# Substitutions in a minibinder against an archaeal UDP-glucose/GDP-mannose dehydrogenase C-terminal domain-containing protein

The starting design is a 64-residue minibinder that lays two helices and an N-terminal loop against its target, an archaeal UDP-glucose/GDP-mannose dehydrogenase C-terminal domain-containing protein. All structures and effects on binding are computed, and none has been measured.

Target sequence: MLYRAGVPSGSAKVLLLGWSYKAEVGDPRETPAEPLTAALLAKEIEVYAYDPHLNPSQFPDQVTVVEDITTASGFDLAILVTAHDNCVNIDWNGLGKRMRKPILYDGRRVLDLDSISDMGWQVYAVGRPQ

Starting design: GPVFNRSPRAIAELVRALHKAFNRWVAEPDRQRREGGYSPRSLNRALLRFANEGLDEAEARLRQ

The predicted pose of the binder on its target:
């Protein structure tokens, strides 16, 4: 193992908002989150996941489960994977202040991104011009 | 250290790769505008393309 130096506290920390295949369903089968997470982990990216419809035991061992989104902190990028009401209606102002950098990718194109941007988030979504 | 570290450049390359993957799966802009969006299946495929291809591209760009 190389002695790591010069990186700001290690690997990127990515927060997945949602895990299940379908919104409002607590079923992780066939979720794109699983192969996505495997690929991120293979690149040494740290993966955190919040899905209030699932129990912690339903996530892969290498994923850090976020049980309480109102206290979770220190992420570099948030990706909306599943548009659960609890994910759409997150207190974006509060979460943004707890992010290391409040950067959000809306992979479902369901968020009020202008409102979230007004709260200090750097927002991106499929089909949205930058 | 890891290629995908916490630098602004590493995070920007992740975002760029996400955006490229999503736009590739919804490559018919006229249909997208007409239909108002993207099917759940298309968006899941975009996530898989990011996972299977986009991360490798991002890594290559970060390595120069």
């Amino acid at each position: 193992m190389l002695y790591r130096a010069g990186v700001p506290s290690g690997s990127a920390k990515v927060l997945l908002l949602g895990w299940s295949y379908k919104a409002e369903v607590g079923d992780p089968r066939e979720t794109p989150a699983e192969p996505l997470t495997a690929a991120l982990l293979a690149k040494e990216i740290e993966v955190y996941a919040y899905d209030p419809h699932l129990n912690p035991s339903q996530f892969p061992d290498q994923v850090t489960v976020v049980e309480d989104i109102t206290t979770a902190s220190g992420f570099d990028l948030a990706i909306l994977v599943t548009a659960h009401d609890n994910c759409v209606n997150i207190d974006w102002n509060g979460l943004g202040k707890r992010m290391r950098k409040p950067i959000l990718y809306d992979g479902r194109r369901v968020l009020d991104l202008d409102s979230i941007s007004d709260m200090g988030w750097q927002v991106y979504a499929v089909g949205r011009p930058q | 250290g890891p290629v995908f570290n916490r630098s602004p450049r590493a995070i920007a390359e992740l975002v760029r790769a996400l955006h490229k993957a999503f736009n590739r799966w919804v490559a018919e802009p006229d249909r997208q505008r007409r239909e108002g969006g993207y099917s759940p299946r298309s968006l899941n495929r975009a996530l898989l393309r990011f996972a299977n291809e986009g991360l490798d591209e991002a890594e290559a760009r970060l390595r120069q």

Binder helix 1 rests on target Ile45, Leu77, Ile79, Tyr105, Tyr124 and Val126. Helix 2 follows the target helix running from Pro32 to Lys43, while the N-terminal loop lies along target residues 9 to 13. Below, target residues are labelled as such, and all others belong to the binder.

## 1. Mutant p.Arg6Met + p.Leu14Met + p.Phe22Tyr + p.Asp56Val

Arg6 and Asp56 form salt bridges with target Asp76 and Lys43, respectively. In helix 1, Leu14 touches target Ile45 and Leu77, and Phe22 touches target Tyr105, Gly107 and Val126. The predicted effect is strongly negative, so the starting design stays. No reliable pose emerges, and no single substitution can be blamed.

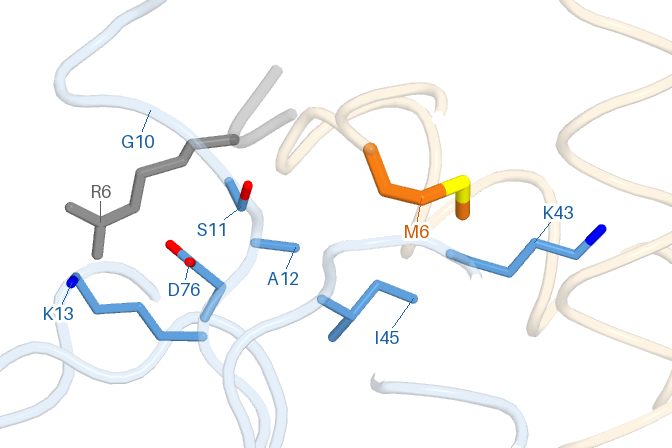
Substitution p.Arg6Met, overlaid on the earlier pose near target Lys13 and Asp76, with the old side chain gray, the new one orange and target residues blue. These views use one predicted model apiece and draw its polar contacts as dashes; the text follows the consensus of the predictions, so the two can differ.

## 2. Mutant p.Asn23Thr

Asn23, in helix 1, hydrogen-bonds to the backbone of target Gly127. The substitution is predicted to boost binding and is carried forward. Thr23 only grazes target Val126, and hydrogen bonds from His19 to the target Arg128 backbone and from Tyr38 to target Arg109 also disappear. These losses do not explain the gain.

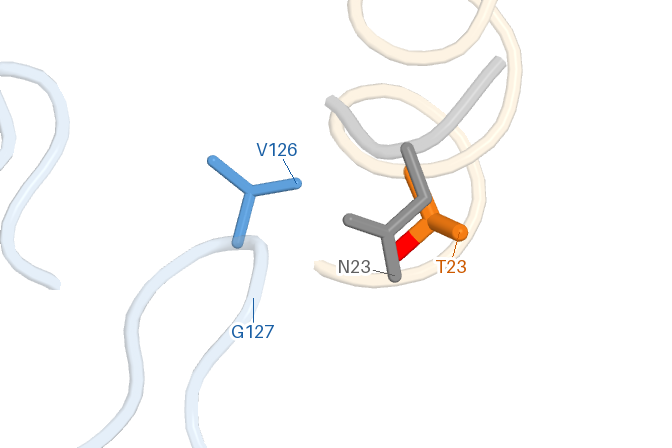
Substitution p.Asn23Thr beside target Val126 and Gly127.

## 3. Mutant p.Pro2Val + p.Tyr38Lys + p.Asn44Glu + p.Phe50Tyr

In the loops, Pro2 touches target Ser11, and Tyr38 touches target Arg109 and Val126. In helix 2, Asn44 hydrogen-bonds to target Arg108, and Phe50 meets target Leu36. The predicted effect is neutral, and the mutant is not kept. Val2 retains its contact, Lys38 and Tyr50 disengage, and Glu44 hydrogen-bonds to the target backbone at Glu30 and Thr31. New packing of Phe22 against target Leu36 and Ile79 may help offset the losses.

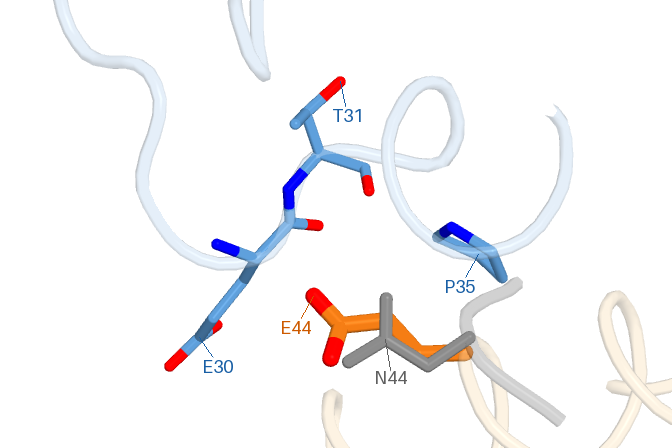
Substitution p.Asn44Glu near target Glu30, Thr31 and Pro35, with the old binder overlaid on the new pose.

## 4. Mutant p.Arg6His + p.Tyr38Phe + p.Leu48Tyr + p.Asp56Glu

Arg6 and Asp56 pair with target Asp76 and Lys43. Tyr38 contacts target Arg109 and Val126, and Leu48, in helix 2, covers target Pro32 and Pro35. This combination is predicted to diminish binding greatly and is dropped. His6 hydrogen-bonds to target Arg100, Phe38 retains only target Val126, Tyr48 retains only target Pro35, and Glu56 makes no lasting contact. Hydrogen bonds to target Arg108 also vanish, so the cost may be cumulative.

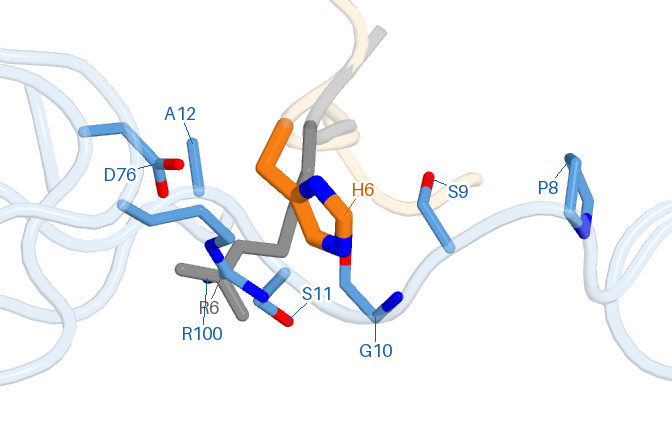
Substitution p.Arg6His beside target Gly10, Asp76 and Arg100.

## 5. Mutant p.Asn5Asp

Loop residue Asn5 brushes target Gly10, Ser11 and Ala12. Predicted binding hardly changes, and asparagine stays. Asp5 gains a salt bridge with target Arg4, but an ion pair on a loop may barely repay the cost of shedding water.

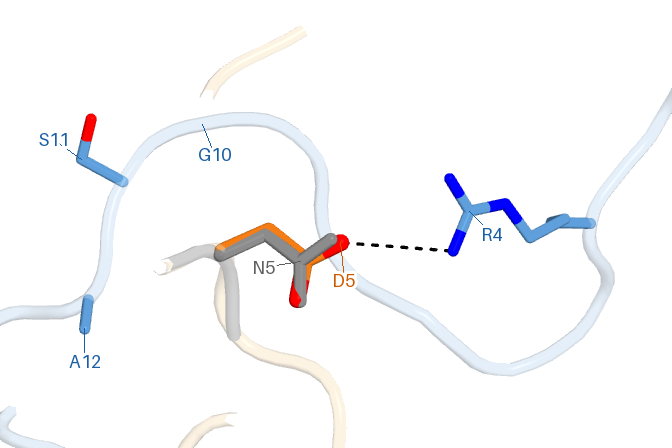
Substitution p.Asn5Asp with target Arg4, Gly10, Ser11 and Ala12.

## 6. Mutant p.His19Leu

His19, in helix 1, lies against target Tyr105 and hydrogen-bonds to both it and target Gln130. The predicted effect is large and negative, so histidine is retained. The mutant cannot be placed with confidence. Leucine has neither a flat ring nor hydrogen-bonding side-chain atoms, which suggests that this site needs more than hydrophobic bulk.

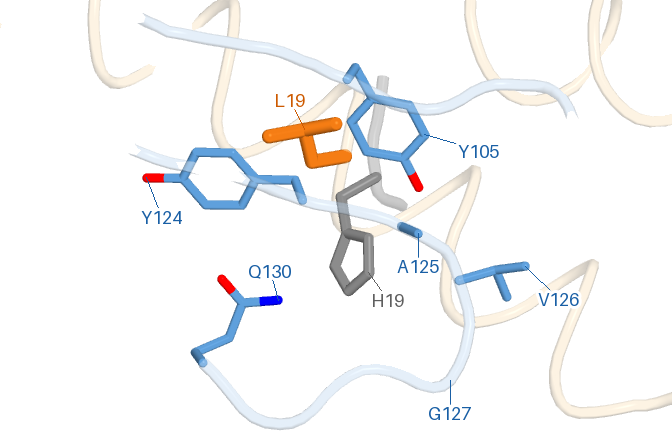
Substitution p.His19Leu, overlaid on the earlier pose near target Tyr105 and Gln130.

## 7. Mutant p.Phe4Ile + p.His19Phe + p.Leu55Glu + p.Asp56Tyr

Loop residue Phe4 touches target Lys43 and Ile45, and His19 bonds to target Tyr105 and Gln130. In helix 2, Leu55 meets target Ala39, Leu40 and Lys43, the last also paired with Asp56. The mutant is predicted to diminish binding sharply and is discarded. It has no dependable pose. Losing histidine's hydrogen bonds could suffice, although a charge at the largely nonpolar position 55 site may contribute.

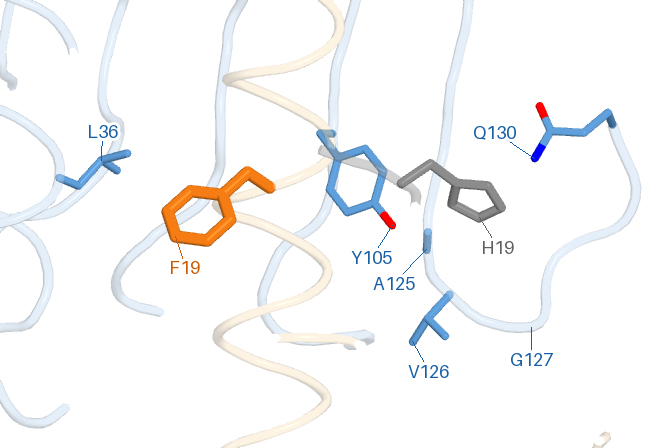
Substitution p.His19Phe, overlaid on the earlier pose near target Tyr105, Val126 and Gln130.

## 8. Mutant p.Arg6Tyr + p.Val15Phe + p.His19Val + p.Leu55Asp

Val15, in helix 1, sits against target Leu77 and Tyr124. Arg6, His19 and Leu55 engage target Asp76, Tyr105 and Leu40, respectively, among others. The predicted effect is strongly negative, leaving the best design so far unchanged. No pose is reliable enough to read. Removal of His19 is again a plausible cause, though it is not isolated here.

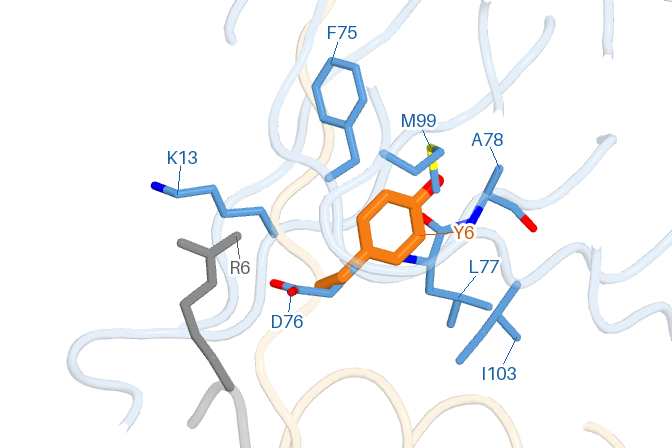
Substitution p.Arg6Tyr, overlaid on the earlier pose near target Lys13, Asp76 and Leu77.

## 9. Mutant p.Ser39Thr + p.Leu43Gly + p.Leu47Phe + p.Gly54Ala

In helix 2, Leu43 touches target Arg108, and Leu47 touches target Pro32. Gly54 and loop residue Ser39 have no persistent partner. Together, the substitutions are predicted to boost binding, and all four join Thr23 in the best design so far.

Phe47 spans target Pro32, Pro35 and Leu36, whereas Thr39, Gly43 and Ala54 make no stable contact. Phe22 gains target Leu36 and Leu14 regains target Leu77, while Tyr38 disengages. The aromatic ring may cover the nonpolar target helix more fully, and alanine may steady helix 2, but neither is tested alone.

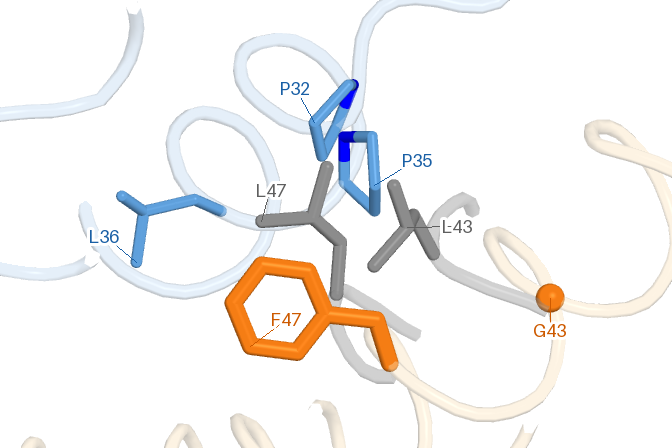
Substitutions p.Leu47Phe + p.Leu43Gly with target Pro32, Pro35 and Leu36, the old binder overlaid on the new pose.

## 10. Mutant p.Arg6Met + p.Leu14Met + p.Leu18Lys + p.Asn52Phe

Arg6 pairs with target Asp76, and Leu14 touches target Ile45 and Leu77. Leu18, in helix 1, rests on target Ile79, while Asn52, in helix 2, skims target Ala39. A large negative effect is predicted, and the mutant is set aside. It yields no trustworthy pose. Burying lysine against a hydrophobic strand is one possible cause.

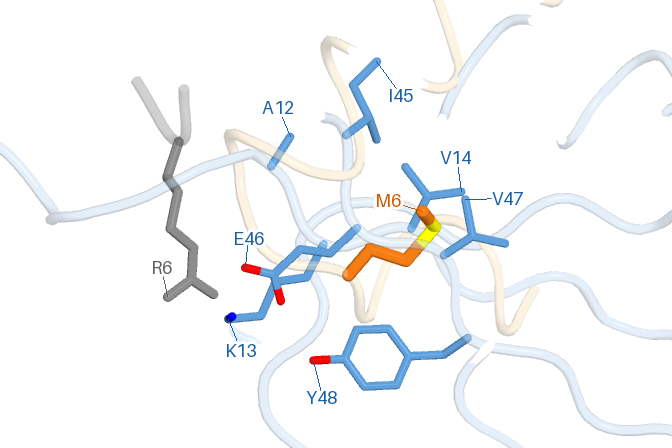
Substitution p.Arg6Met, overlaid on the earlier pose near target Ala12, Lys13 and Ile45.

## 11. Mutant p.Phe4Tyr + p.Leu18Ile + p.Pro40Val + p.Glu59Tyr

Phe4 touches target Lys43 and Ile45 and shares a backbone hydrogen bond with target Ala12. Leu18 meets target Ile79. In helix 2, Pro40 contacts target Tyr21 and Glu30, and Glu59 forms a salt bridge with target Lys43. The predicted effect is neutral, and nothing is carried forward. Each replacement keeps those partners, though Tyr59 loses the charge pairing and Ile18 adds target Tyr105. Preserved packing probably explains the tolerance.

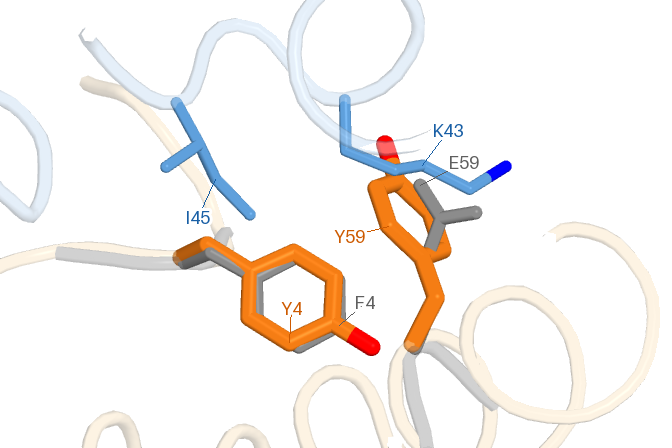
Substitutions p.Phe4Tyr + p.Glu59Tyr beside target Lys43 and Ile45.

## 12. Mutant p.Arg16Asn

Arg16, in helix 1, only just reaches target Gln130. Predicted binding is about the same, so arginine stays. Asn16 is equally peripheral, suggesting that this position contributes little to the interface.

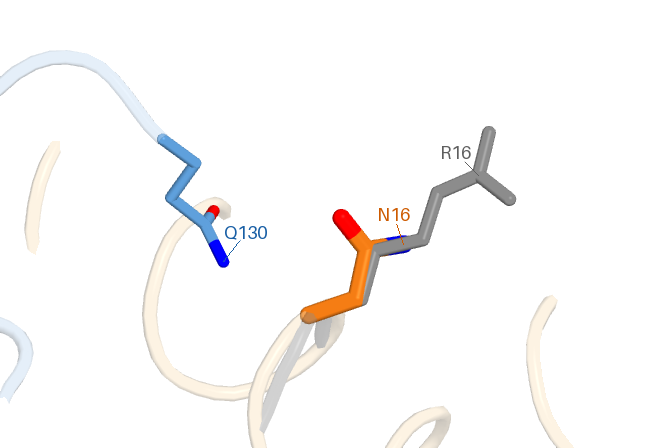
Substitution p.Arg16Asn near target Gln130.

## 13. Mutant p.Phe4Tyr + p.Asn5Asp + p.Leu18Trp + p.Asp56Glu

Phe4 bonds to the backbone of target Ala12, in a loop that Asn5 brushes. Leu18 touches target Ile79, and Asp56 pairs with target Lys43. These substitutions are predicted to diminish binding greatly and are not adopted.

Trp18 reaches target Leu36 and Ile79, and Glu56 keeps the salt bridge. However, Tyr4 loses its backbone bond and packing, and Asp5 merely grazes target Gly10. Since Tyr4 and Asp5 are tolerated in other mutants, the bulky tryptophan may be shifting the binder and loosening its loop.

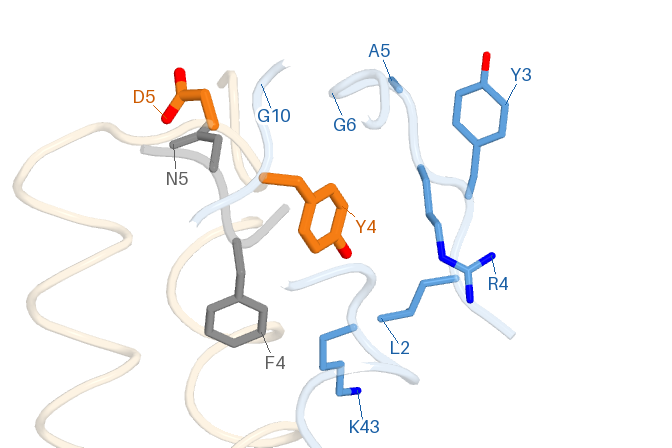
Substitutions p.Phe4Tyr + p.Asn5Asp with target Arg4, Gly10 and Lys43.

## 14. Mutant p.Arg6Tyr

Arg6 forms a salt bridge with target Asp76 and bonds to the target Gly74 backbone, but lies near positively charged target Lys13 and Arg100. The predicted effect is neutral, and arginine remains. Tyr6 touches target Gly10 and Arg100, making a backbone hydrogen bond to the former. Relief of repulsion may balance the lost bonds. Losing this salt bridge is therefore unlikely, by itself, to explain the earlier mutants involving position 6.

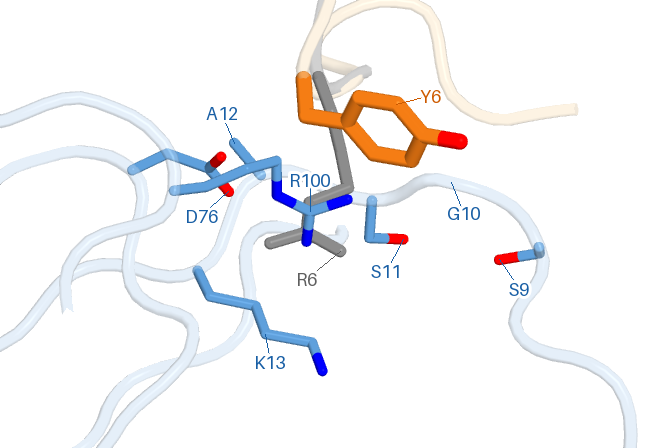
Substitution p.Arg6Tyr among target Gly10, Lys13, Asp76 and Arg100.

## 15. Mutant p.Val15Thr

Val15 contacts target Leu77 and Tyr124. Essentially no effect on binding is predicted, and valine is kept. Thr15 holds only target Tyr124, while Ile11 gains target Ala12. Threonine's similar branched shape probably makes its hydroxyl tolerable.

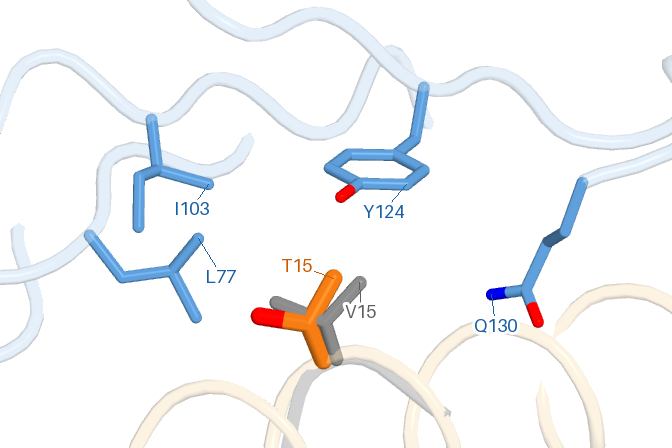
Substitution p.Val15Thr near target Leu77, Ile103 and Tyr124.

## 16. Mutant p.Leu55Met

Leu55 lies against target Ala39, Leu40 and Lys43. With a neutral predicted effect, the mutant does not replace the best design so far. Met55 retains target Leu40 and Lys43, so another medium-sized nonpolar side chain appears adequate.

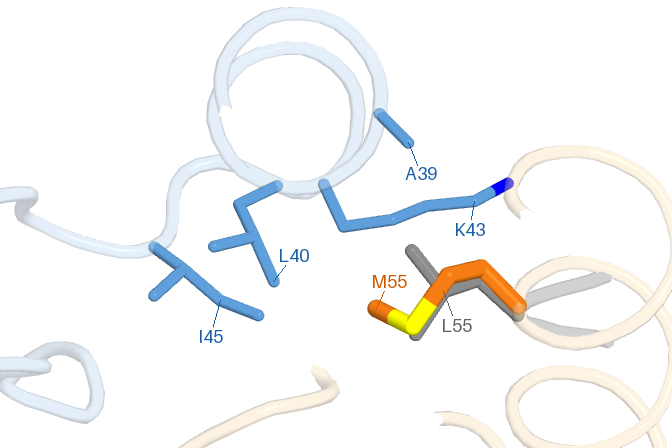
Substitution p.Leu55Met beside target Ala39, Leu40 and Lys43.

## 17. Mutant p.Pro2Ile

Pro2, near the N terminus, touches target Ser11. Predicted binding is little altered, and proline stays. Ile2 adds target Gly10, but these small loop residues probably offer little hydrophobic surface to bury.

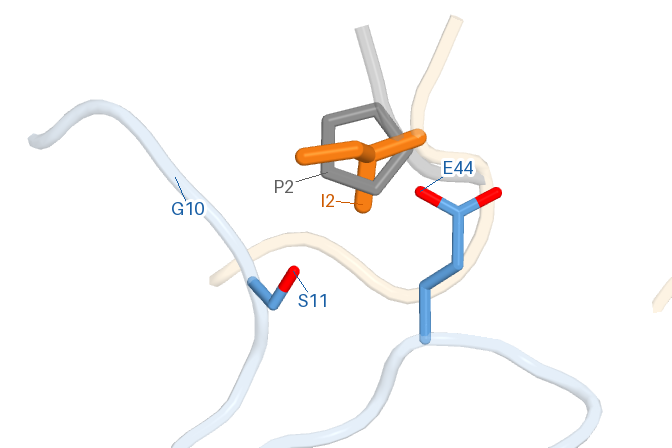
Substitution p.Pro2Ile near target Gly10, Ser11 and Glu44.

## 18. Mutant p.Pro2Ile + p.Pro8Ile + p.Ile11Val + p.Arg41Ala

Pro2 touches target Ser11. In helix 1, Ile11 meets target Asp76 and Pro8 grazes target Lys101, while Arg41, in helix 2, skims target Glu30. The predicted effect is neutral, and none is retained. Ile2 again adds target Gly10, and Ile8, Val11 and Ala41 make only glancing contacts, consistent with minor roles.

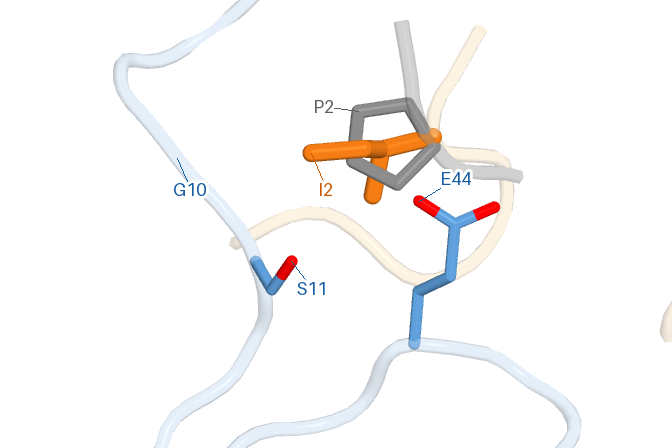
Substitution p.Pro2Ile with target Gly10, Ser11 and Glu44.

## 19. Mutant p.Asp56Arg

Asp56, in helix 2, forms a salt bridge with target Lys43. Reversing the charge is predicted neither to boost nor to diminish binding appreciably, so aspartate stays. Arg56 scarcely reaches that lysine. The bridge seems dispensable, perhaps because Glu59 also pairs with target Lys43.

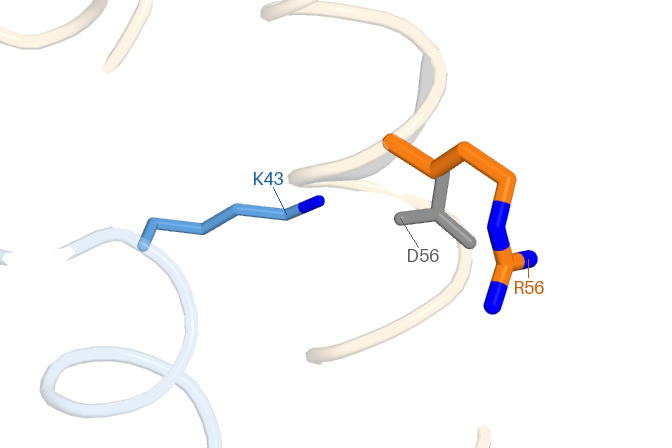
Substitution p.Asp56Arg beside target Lys43.

## The final design and what the target favors

The best design overall is mutant 9, which carries p.Asn23Thr + p.Ser39Thr + p.Leu43Gly + p.Leu47Phe + p.Gly54Ala. Relative to the start, the predicted effect is strongly positive, and the interface is modelled with confidence.

Final design: GPVFNRSPRAIAELVRALHKAFTRWVAEPDRQRREGGYTPRSGNRAFLRFANEALDEAEARLRQ

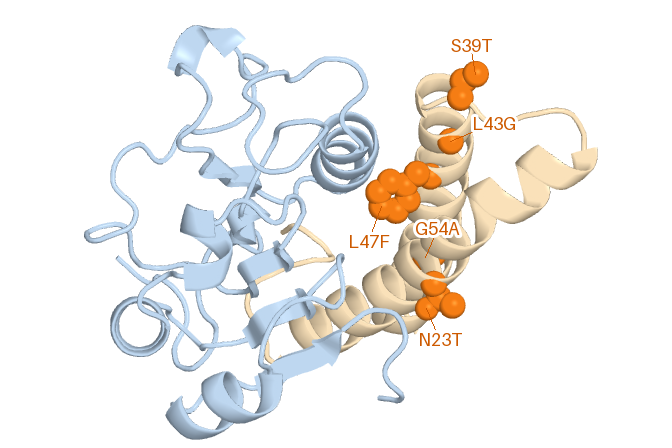
The final complex, with the target pale blue, the binder pale orange and side chains that differ from the start as orange spheres.

The predictions favor a hydrophobic face on helix 1, where Leu14, Val15, Leu18, Phe22 and Val26 cover the surface around target Leu77, Ile79 and Val126. Within that face, His19 hydrogen-bonds to target Tyr105 and is the clearest single requirement. Position 18 appears to suit a medium-sized aliphatic residue, and threonine is preferred to asparagine at position 23.

On helix 2, the favored design places Phe47 over target Pro32, Pro35 and Leu36, although its benefit is seen only alongside three other substitutions. Asn44 bonds to the neighboring target backbone, and position 55 accepts leucine or methionine. In the N-terminal loop, an aromatic residue at position 4 lies against target Lys43 and Ile45 while its backbone pairs with target Ala12.

The predictions argue against replacing His19 with a nonpolar residue. Less certainly, because the evidence comes from combined substitutions, they disfavor lysine or tryptophan at position 18 and acidic residues at position 55. The single substitutions tried at positions 2, 5, 6, 16 and 56 change little, even when they make or break a salt bridge, which suggests that predicted binding depends more on well-fitted nonpolar packing and the central histidine than on peripheral charge pairs.